# Reading a tryptophan-centred site: designing a minibinder against a GST N-terminal domain

The most distinctive residue at this site is a tryptophan on the target's surface, with two acidic residues close by along the chain and a phenylalanine earlier in it. The target is the glutathione S-transferase N-terminal domain-containing protein from Pectobacterium odoriferum, and the binder is a 73-residue minibinder. Domains of this family typically help hold glutathione. The structures and binding outcomes here all come from computation; none is a laboratory result.

Target sequence: MPKILGRTSSFNVQKVLWLCDELAIPFHREDWGEGYKSPQSPEFLALNPNAMIPVIQDEDFVMWESNAIIRYLTNAKDGA

Starting binder sequence: FPGVKLVSKEELIAAAPKMKKAILKFGPGSKEDREFNVEIAEKLLKSKSKIALMTLSSMYQAVENGDPDYFQN

Predicted starting complex, target first:
């Protein structure tokens, strides 16, 4: 089950959440960003050195940049 | 989506050109990334999902408030 790091008030996060819902991909989401845990923290920077949300963790795989995530999820669904 | 005020589908459709222009002006990344996000917005407008409605409502509000950070972060 992929984990999505990012606050729901971001367009870039919202479109990833929408795609998961459209593709029936279950996910877990953690609140990160303005008003929540900081993307500048060492633990987040270890995942994304650019300190930007969203980040997806899918098993041992980590990916950032929302449009890259969308393309990944679309291809994974089609290839599965 | 705390704080999101739902916008009617009719209002979202009427505002679609304005929201697409905002994506192209304020969106992150290259011209190609912004055009991809316009295609995402078009899919959101056709979607029956509540998440799509909430996303479009958030975008509508960001355009009304002049909040470019919604598109960039």
């Amino acid at each position: 089950m992929p984990k999505i790091l990012g606050r729901t008030s971001s367009f870039n996060v919202q479109k990833v959440l929408w795609l998961c819902d459209e593709l029936a991909i279950p996910f877990h989401r953690e609140d990160w960003g303005e008003g929540y845990k900081s993307p500048q923290s060492p633990e987040f920077l270890a995942l994304n050195p650019n300190a930007m949300i969203p980040v997806i963790q899918d098993e041992d795989f980590v990916m950032w940049e929302s449009n890259a995530i969308i393309r990944y999820l679309t291809n994974a669904k089609d290839g599965a | 989506f705390p704080g999101v005020k739902l916008v009617s589908k009719e209002e979202l459709i009427a505002a679609a050109p304005k929201m697409k222009k905002a994506i192209l002006k304020f969106g992150p990344g290259s011209k190609e990334d912004r055009e991809f996000n316009v295609e995402i917005a078009e899919k959101l407008l056709k979607s029956k999902s509540k998440i799509a409605l909430m996303t479009l409502s958030s975008m509508y509000q960001a355009v009304e408030n002049g909040d470019p950070d919604y598109f960039q972060n």

The tryptophan is W18, its acidic neighbours are D21 and E22, and the phenylalanine is F11. K15 lies between them in sequence, and N67, I70 and R71 form a further patch. In the starting design, binder helix 2 faced W18 and the 67-71 patch, helix 3 covered F11, and both chain ends added contacts. Each design below is compared with the running best, which at first is the starting design.

## Helix 2 over W18 and the 67-71 patch

The first design combined I40->M/S47->M/M59->V. On the binder, I40 in helix 2 lay against target W18, S47 in the following loop hydrogen-bonded to W18 and E22, and M59 in helix 3 covered F11. Under I40->M/S47->M/M59->V, predicted affinity for the target went down sharply. The model found no reliable placement, so new contacts can't be read. One likely factor is that methionine at 47 can't replace serine's hydroxyl hydrogen bonds. The running best was unchanged.

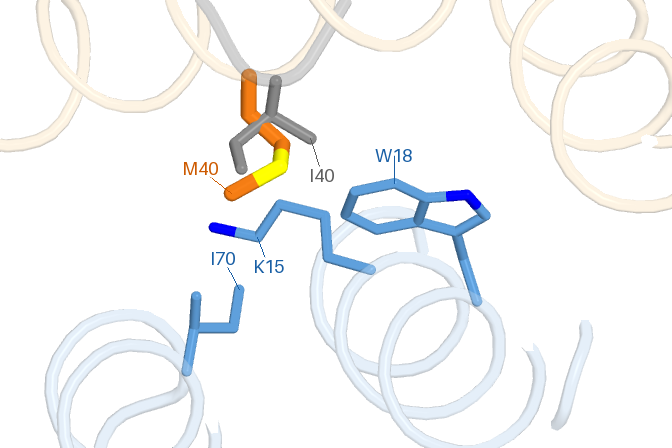
Close-up of I40->M near target K15, W18 and I70, with the old side chain gray, the new one orange and target residues blue. These views use one predicted model apiece and draw its polar contacts as dashes; some don't hold up in repeat predictions, and the text doesn't count them.

The second design was F36->R/L44->V, both in helix 2. F36 rested on target N67, I70 and R71, while L44 sat against W18. With F36->R/L44->V in place, binding to the target was predicted to be far weaker than for the running best, which stayed as it was. Again the pose was unreliable. Arginine would bring positive charge towards R71 where an aromatic ring had been, a plausible problem, though L44->V may have contributed.

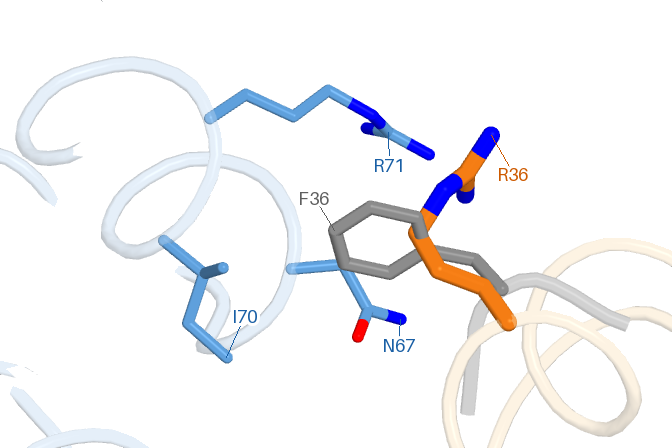
Close-up of F36->R with target N67, I70 and R71.

## Around F11 and K15

Next came D33->Q/N37->T/Y70->A. D33 only grazed target N67 and R71. N37 touched F11 and hydrogen-bonded to K15. Y70, in the C-terminal loop, covered F11 and Q14, hydrogen-bonded to Q14, and paired backbone to backbone with F11. Applied to the running best, D33->Q/N37->T/Y70->A was predicted to disfavor binding strongly, so none was kept. There was no dependable pose to compare. Alanine at 70 removes most of the side chain that covered F11, which probably hurt, but the three effects can't be separated.

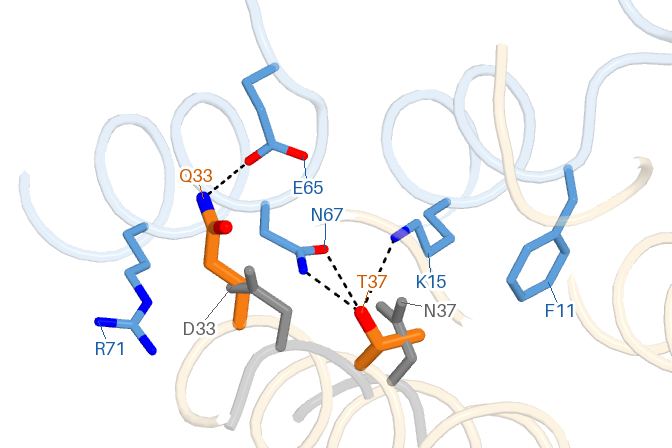
Close-up of N37->T and D33->Q with target F11, K15, E65, N67 and R71.

The design K43->A/L44->M/N73->Q followed. K43 and L44 both lay against W18, and the backbone of N73, the last binder residue, hydrogen-bonded to target S10. The modelled interaction made by the K43->A/L44->M/N73->Q variant kept about the strength of the running best, and the replacements weren't carried forward. A43 still met W18, M44 reached both W18 and K15, and Q73 swapped the S10 bond for contact with N12 and a side-chain hydrogen bond to the backbone of I53. The likely reason is that nonpolar cover on W18 survived and the chain end found substitute contacts.

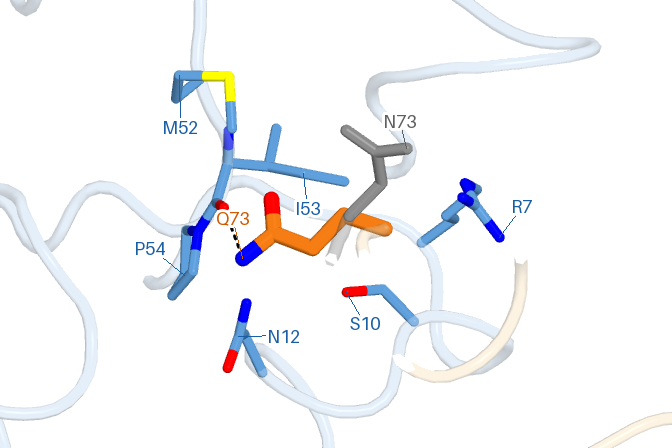
Close-up of N73->Q with target R7, S10, N12, M52, I53 and P54.

Then came F1->M/N37->D/K43->A. F1, at the N-terminus, touched target T8 and Q14; N37 met F11 and K15, and K43 met W18, as before. In this model, F1->M/N37->D/K43->A appeared to leave the binder about as good at binding the target as before, and the running best stood. M1 kept F1's contacts and A43 stayed on W18. D37 formed a salt bridge with K15 and a hydrogen bond to N67, while N73 lost its bond to S10. The new charge pairing suits K15, but any benefit may have been offset elsewhere.

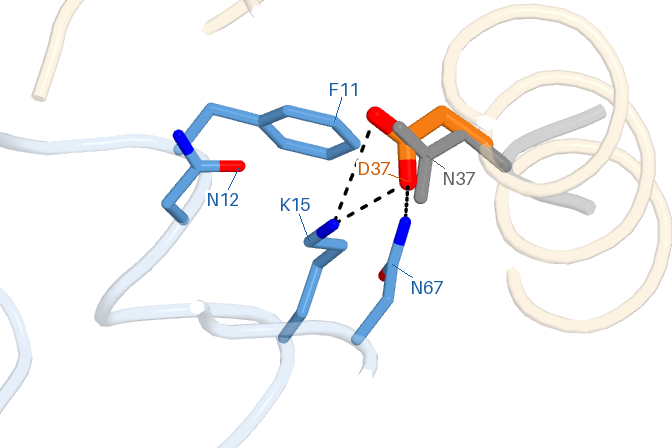
Close-up of N37->D with target F11, N12, K15 and N67.

## From W18 to D21

The design D33->T/I40->V/F71->L changed two helix 2 residues and one in the C-terminal loop. D33 brushed target N67 and R71, I40 covered W18, and F71 lightly met F11 and N12. When D33->T/I40->V/F71->L was applied, contact with the target was expected to weaken, and the running best was retained. V40 now touched K15 rather than W18, T33 only grazed N67, and L71 gained firmer contact with F11. Valine is shorter than isoleucine, so lost cover on W18 is a reasonable, unproven explanation.

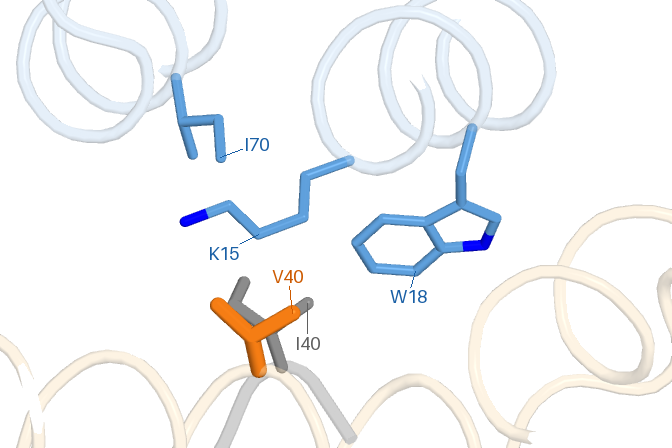
Close-up of I40->V with target K15, W18 and I70.

N37->D/I51->T came next. N37 had its F11 contact and K15 hydrogen bond; I51, at the start of helix 3, rested on target L17, W18 and D21. Under N37->D/I51->T, predicted affinity for the target held about steady, and neither replacement was adopted. D37 again made the K15 salt bridge and N67 hydrogen bond. T51 left L17 but hydrogen-bonded to D21. Threonine's hydroxyl probably offset some lost nonpolar contact.

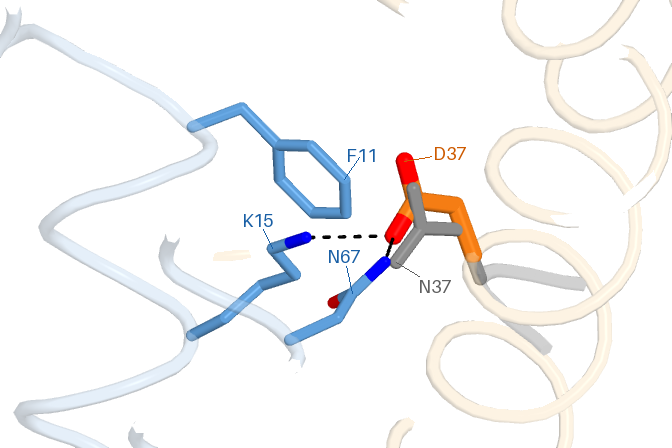
Close-up of N37->D with target F11, K15 and N67.

The next design was F36->L/K43->F/M59->Q. F36 covered N67, I70 and R71, K43 lay along W18, and M59 met F11. With F36->L/K43->F/M59->Q in place, predicted binding to the target was far weaker than for the running best, which remained unchanged. No trustworthy pose emerged. Glutamine puts a polar group where methionine had met F11, a possible cost, but the blame can't be divided.

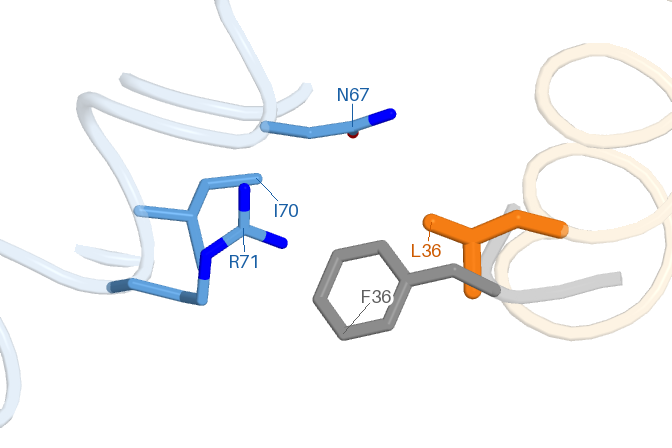
Close-up of F36->L with target N67, I70 and R71.

## K15 and the C-terminal loop

In F1->M/K21->E/N37->D, F1 contacted T8 and Q14, K21 in helix 1 had no lasting contact with the target, and N37 bonded to K15. Applied to the running best, F1->M/K21->E/N37->D was predicted to be roughly binding-neutral and was not retained. M1 held its place, E21 stayed away from the target, and D37 repeated its salt bridge with K15 and hydrogen bond to N67. N73 lost its S10 bond, which may have balanced the gain at K15.

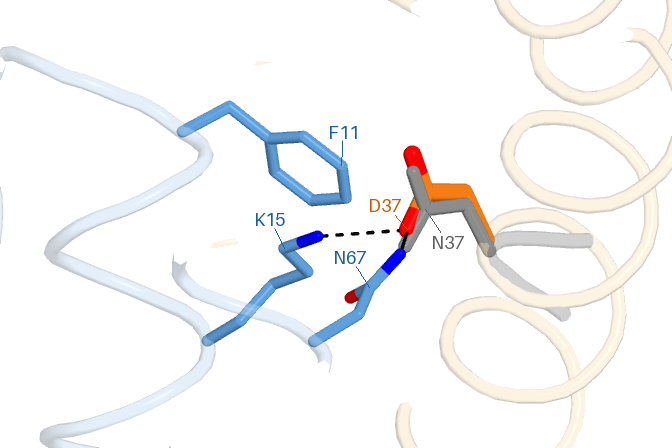
Close-up of N37->D with target F11, K15 and N67.

F36->A/L44->F/Y70->R touched three contact points: F36 on the N67-I70-R71 patch, L44 on W18, and Y70 on F11 and Q14. The predicted interaction made by the F36->A/L44->F/Y70->R variant lost a great deal of strength against the running best, which stayed in place. The new contacts couldn't be resolved. Alanine at 36 gives up most of the phenylalanine's nonpolar surface, a likely but not isolated contributor.

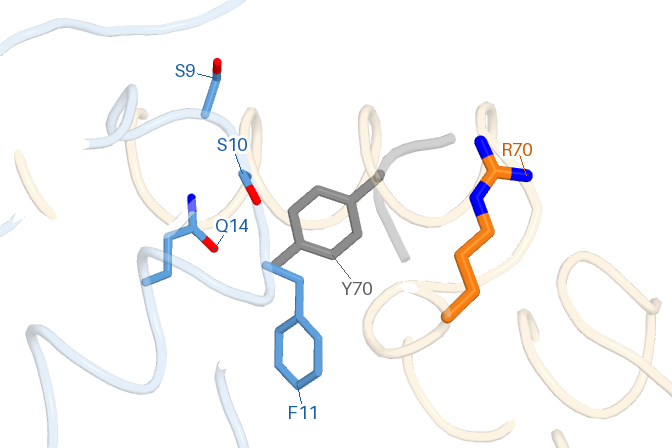
Close-up of Y70->R laid onto the earlier design's pose, with target S9, S10, F11 and Q14.

## The N-terminus, helix 3 and D21

The design F1->L/I51->T/S58->H changed F1 (on T8 and Q14), I51 (on L17, W18 and D21) and S58 in helix 3 (hydrogen-bonded to Q14). In this model, F1->L/I51->T/S58->H appeared to leave the binder better at binding the target. All three replacements entered the new running best. L1 met T8 and S9, T51 kept W18 and bonded to D21, and H58 kept its Q14 bond while adding contact with S9. The larger histidine side chain may have helped by covering more surface, though the gain belongs to the combination.

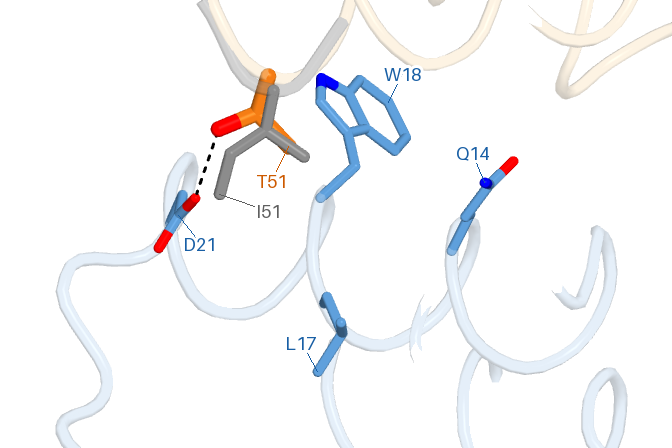
Close-up of I51->T with target Q14, L17, W18 and D21.

F36->E/L44->F/S49->Y was tried on that binder. F36 still covered the 67-71 patch, L44 met W18, and S49, in the loop before helix 3, skimmed W18 and E22. When F36->E/L44->F/S49->Y was applied, predicted contact with the target was expected to weaken greatly, so the running best stood. The pose was too uncertain to interpret. Glutamate at 36 replaces a nonpolar ring with a charge, a likely penalty beside I70, but its partners may matter too.

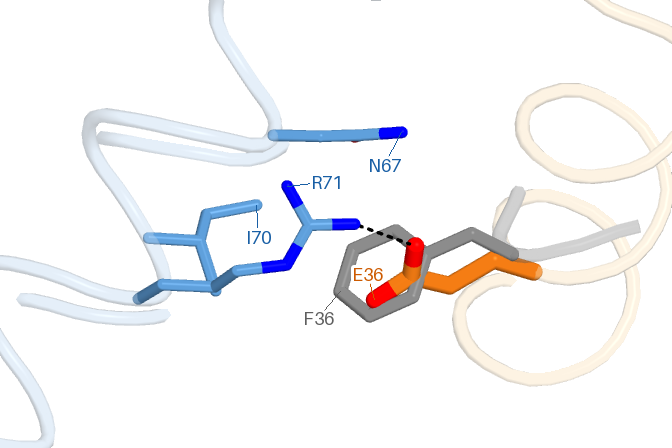
Close-up of F36->E with target N67, I70 and R71.

L1->F/P28->A restored phenylalanine at the first position and changed a loop proline. L1 touched T8 and S9; P28 only skimmed N12. Under L1->F/P28->A, predicted affinity for the target went down, and both were dropped. F1 now met Q14 instead of T8 and S9, A28 lost touch with N12, and S47 no longer lay against W18. The bulkier ring probably fitted less well in this version of the binder.

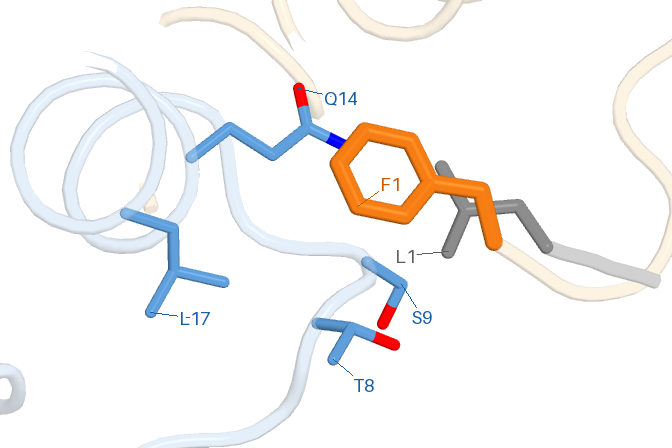
Close-up of L1->F with target T8, S9, Q14 and L17.

## The loop and helix over F11

Y70->Q/F71->I altered neighbours in the C-terminal loop. Y70 covered F11 and Q14 and hydrogen-bonded to Q14, while F71 grazed N12. With Y70->Q/F71->I in place, binding to the target was predicted to be far weaker than for the running best, which was kept. No settled pose was available. Losing tyrosine's nonpolar surface over F11 is a sensible suspect, with F71->I unresolved.

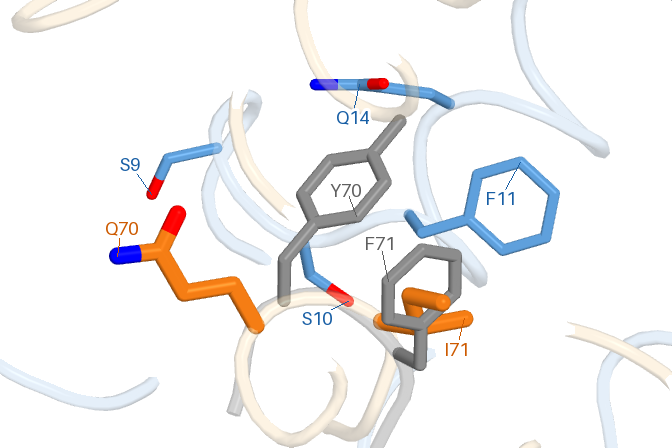
Close-up of Y70->Q and F71->I with target S9, S10, F11 and Q14.

I23->T/K43->M/M59->I involved I23 in helix 1, which had no lasting target contact, K43 on W18, and M59 on F11. Applied to the running best, I23->T/K43->M/M59->I was predicted to disfavor binding strongly and was set aside. The model gave no reliable pose, so the contacts don't explain the loss or identify which replacement caused it.

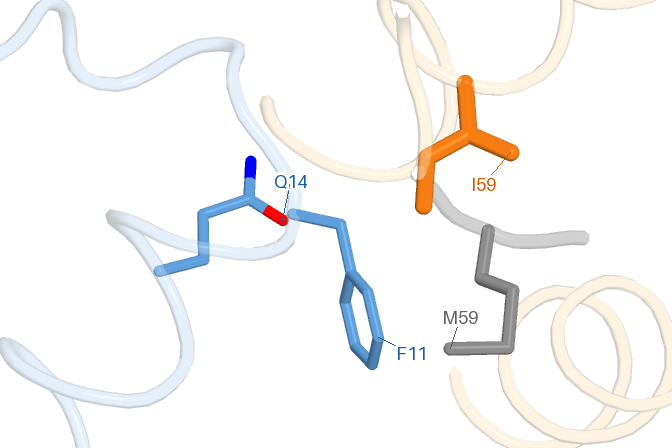
Close-up of M59->I laid onto the earlier design's pose, with target F11 and Q14.

## The acidic pair, D21 and E22

G27->A/A41->L/S49->E paired two residues without steady target contact, G27 in a loop and A41 in helix 2, with S49, which skimmed W18 and E22. The interaction made by the G27->A/A41->L/S49->E variant was predicted to gain strength over the running best, and all three replacements were carried forward. E49 lay against D21 and E22 despite the like charges, T51 gained contact with D21, and positions 27 and 41 still made no steady contact. Charge would argue against E49, so the visible contacts don't explain this gain.

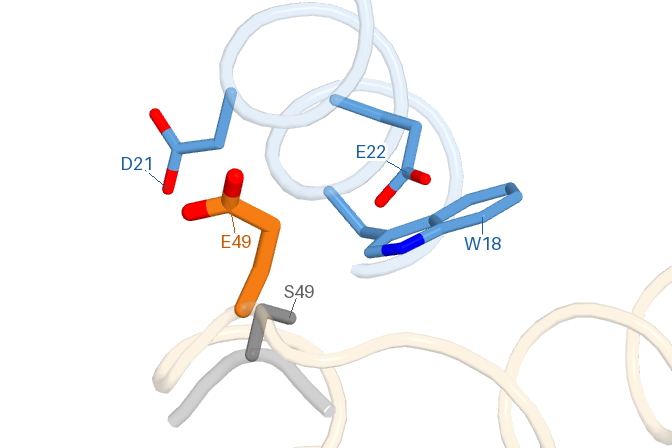
Close-up of S49->E with target W18, D21 and E22.

E49->H/H58->T/Y70->N then changed E49 beside the acidic pair, H58 on S9 and Q14, and Y70 on F11 and Q14. In this model, E49->H/H58->T/Y70->N appeared to leave the binder far worse at binding the target, so the running best stayed. H49 still met D21 and E22, and T58 kept its Q14 bond while touching F11. N70, however, only brushed F11, and L1 lost S9. Even a new salt bridge between binder E32 and target R71 didn't compensate. Asparagine's small, polar side chain probably covered F11 poorly, though the shares remain unknown.

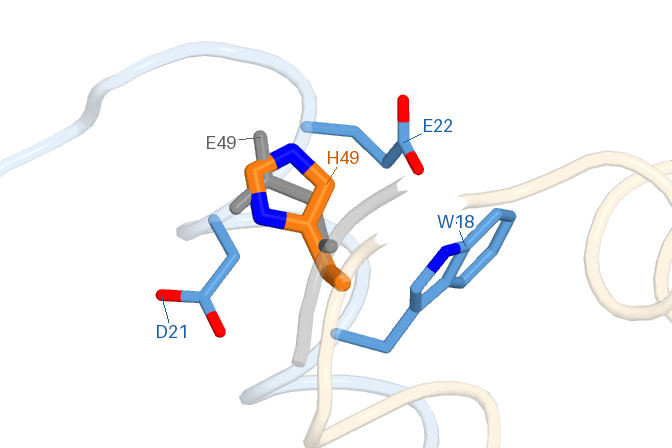
Close-up of E49->H with target W18, D21 and E22.

## K15 and F11 together

The last design was N37->D/Y70->L. N37 touched F11 and hydrogen-bonded to K15 and N67; Y70 covered F11 and Q14 and bonded to Q14. When N37->D/Y70->L was applied, contact with the target was expected to strengthen, and both replacements were kept. D37 formed the K15 salt bridge and held N67. L70 gave up Q14 but stayed on F11 and regained the backbone pairing there. Binder D69 formed a salt bridge with R7, while N73 lost its S10 bond. Opposite charge at K15 and nonpolar cover on F11 plausibly both helped, but the pair wasn't split.

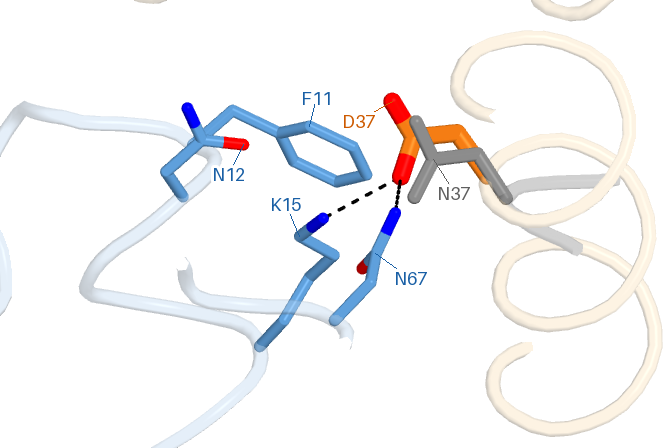
Close-up of N37->D with target F11, N12, K15 and N67.

This was the overall best design, predicted to bind far better than the start.

Final binder sequence: LPGVKLVSKEELIAAAPKMKKAILKFAPGSKEDREFDVEILEKLLKSKEKTALMTLSHMYQAVENGDPDLFQN

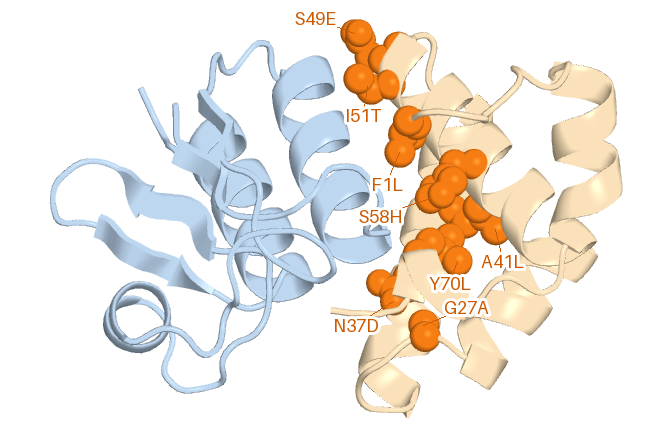
The whole final complex, with the target pale blue, the binder pale orange and side chains that differ from the start shown as orange spheres.

## What this target wants from a binder

The predictions favor nonpolar cover on W18 from I40 and L44. Methionine at 44 was tolerated, while changes at 40 appeared only in weaker combinations. K43 could become alanine at little predicted cost, but phenylalanine and methionine there appeared only in failing groups. F36 looks worth keeping over N67, I70 and R71: arginine, leucine, alanine and glutamate all came with large predicted losses, though never alone.

Over F11, the predictions favor keeping M59 and a sizeable nonpolar side chain at 70. Leucine appeared in the best design; alanine, arginine, glutamine and asparagine accompanied large losses. Aspartate at 37 suits K15, but was neutral in earlier combinations, so it isn't a guaranteed gain.

At the edges, leucine at 1, threonine at 51 and histidine at 58 are supported as a group. Glutamate at 49 is favored only as part of its combination, and simple charge rules don't account for it. The clearest cautions are against stripping nonpolar cover from F11 or the 67-71 patch, and against crediting any one replacement with a result it shared.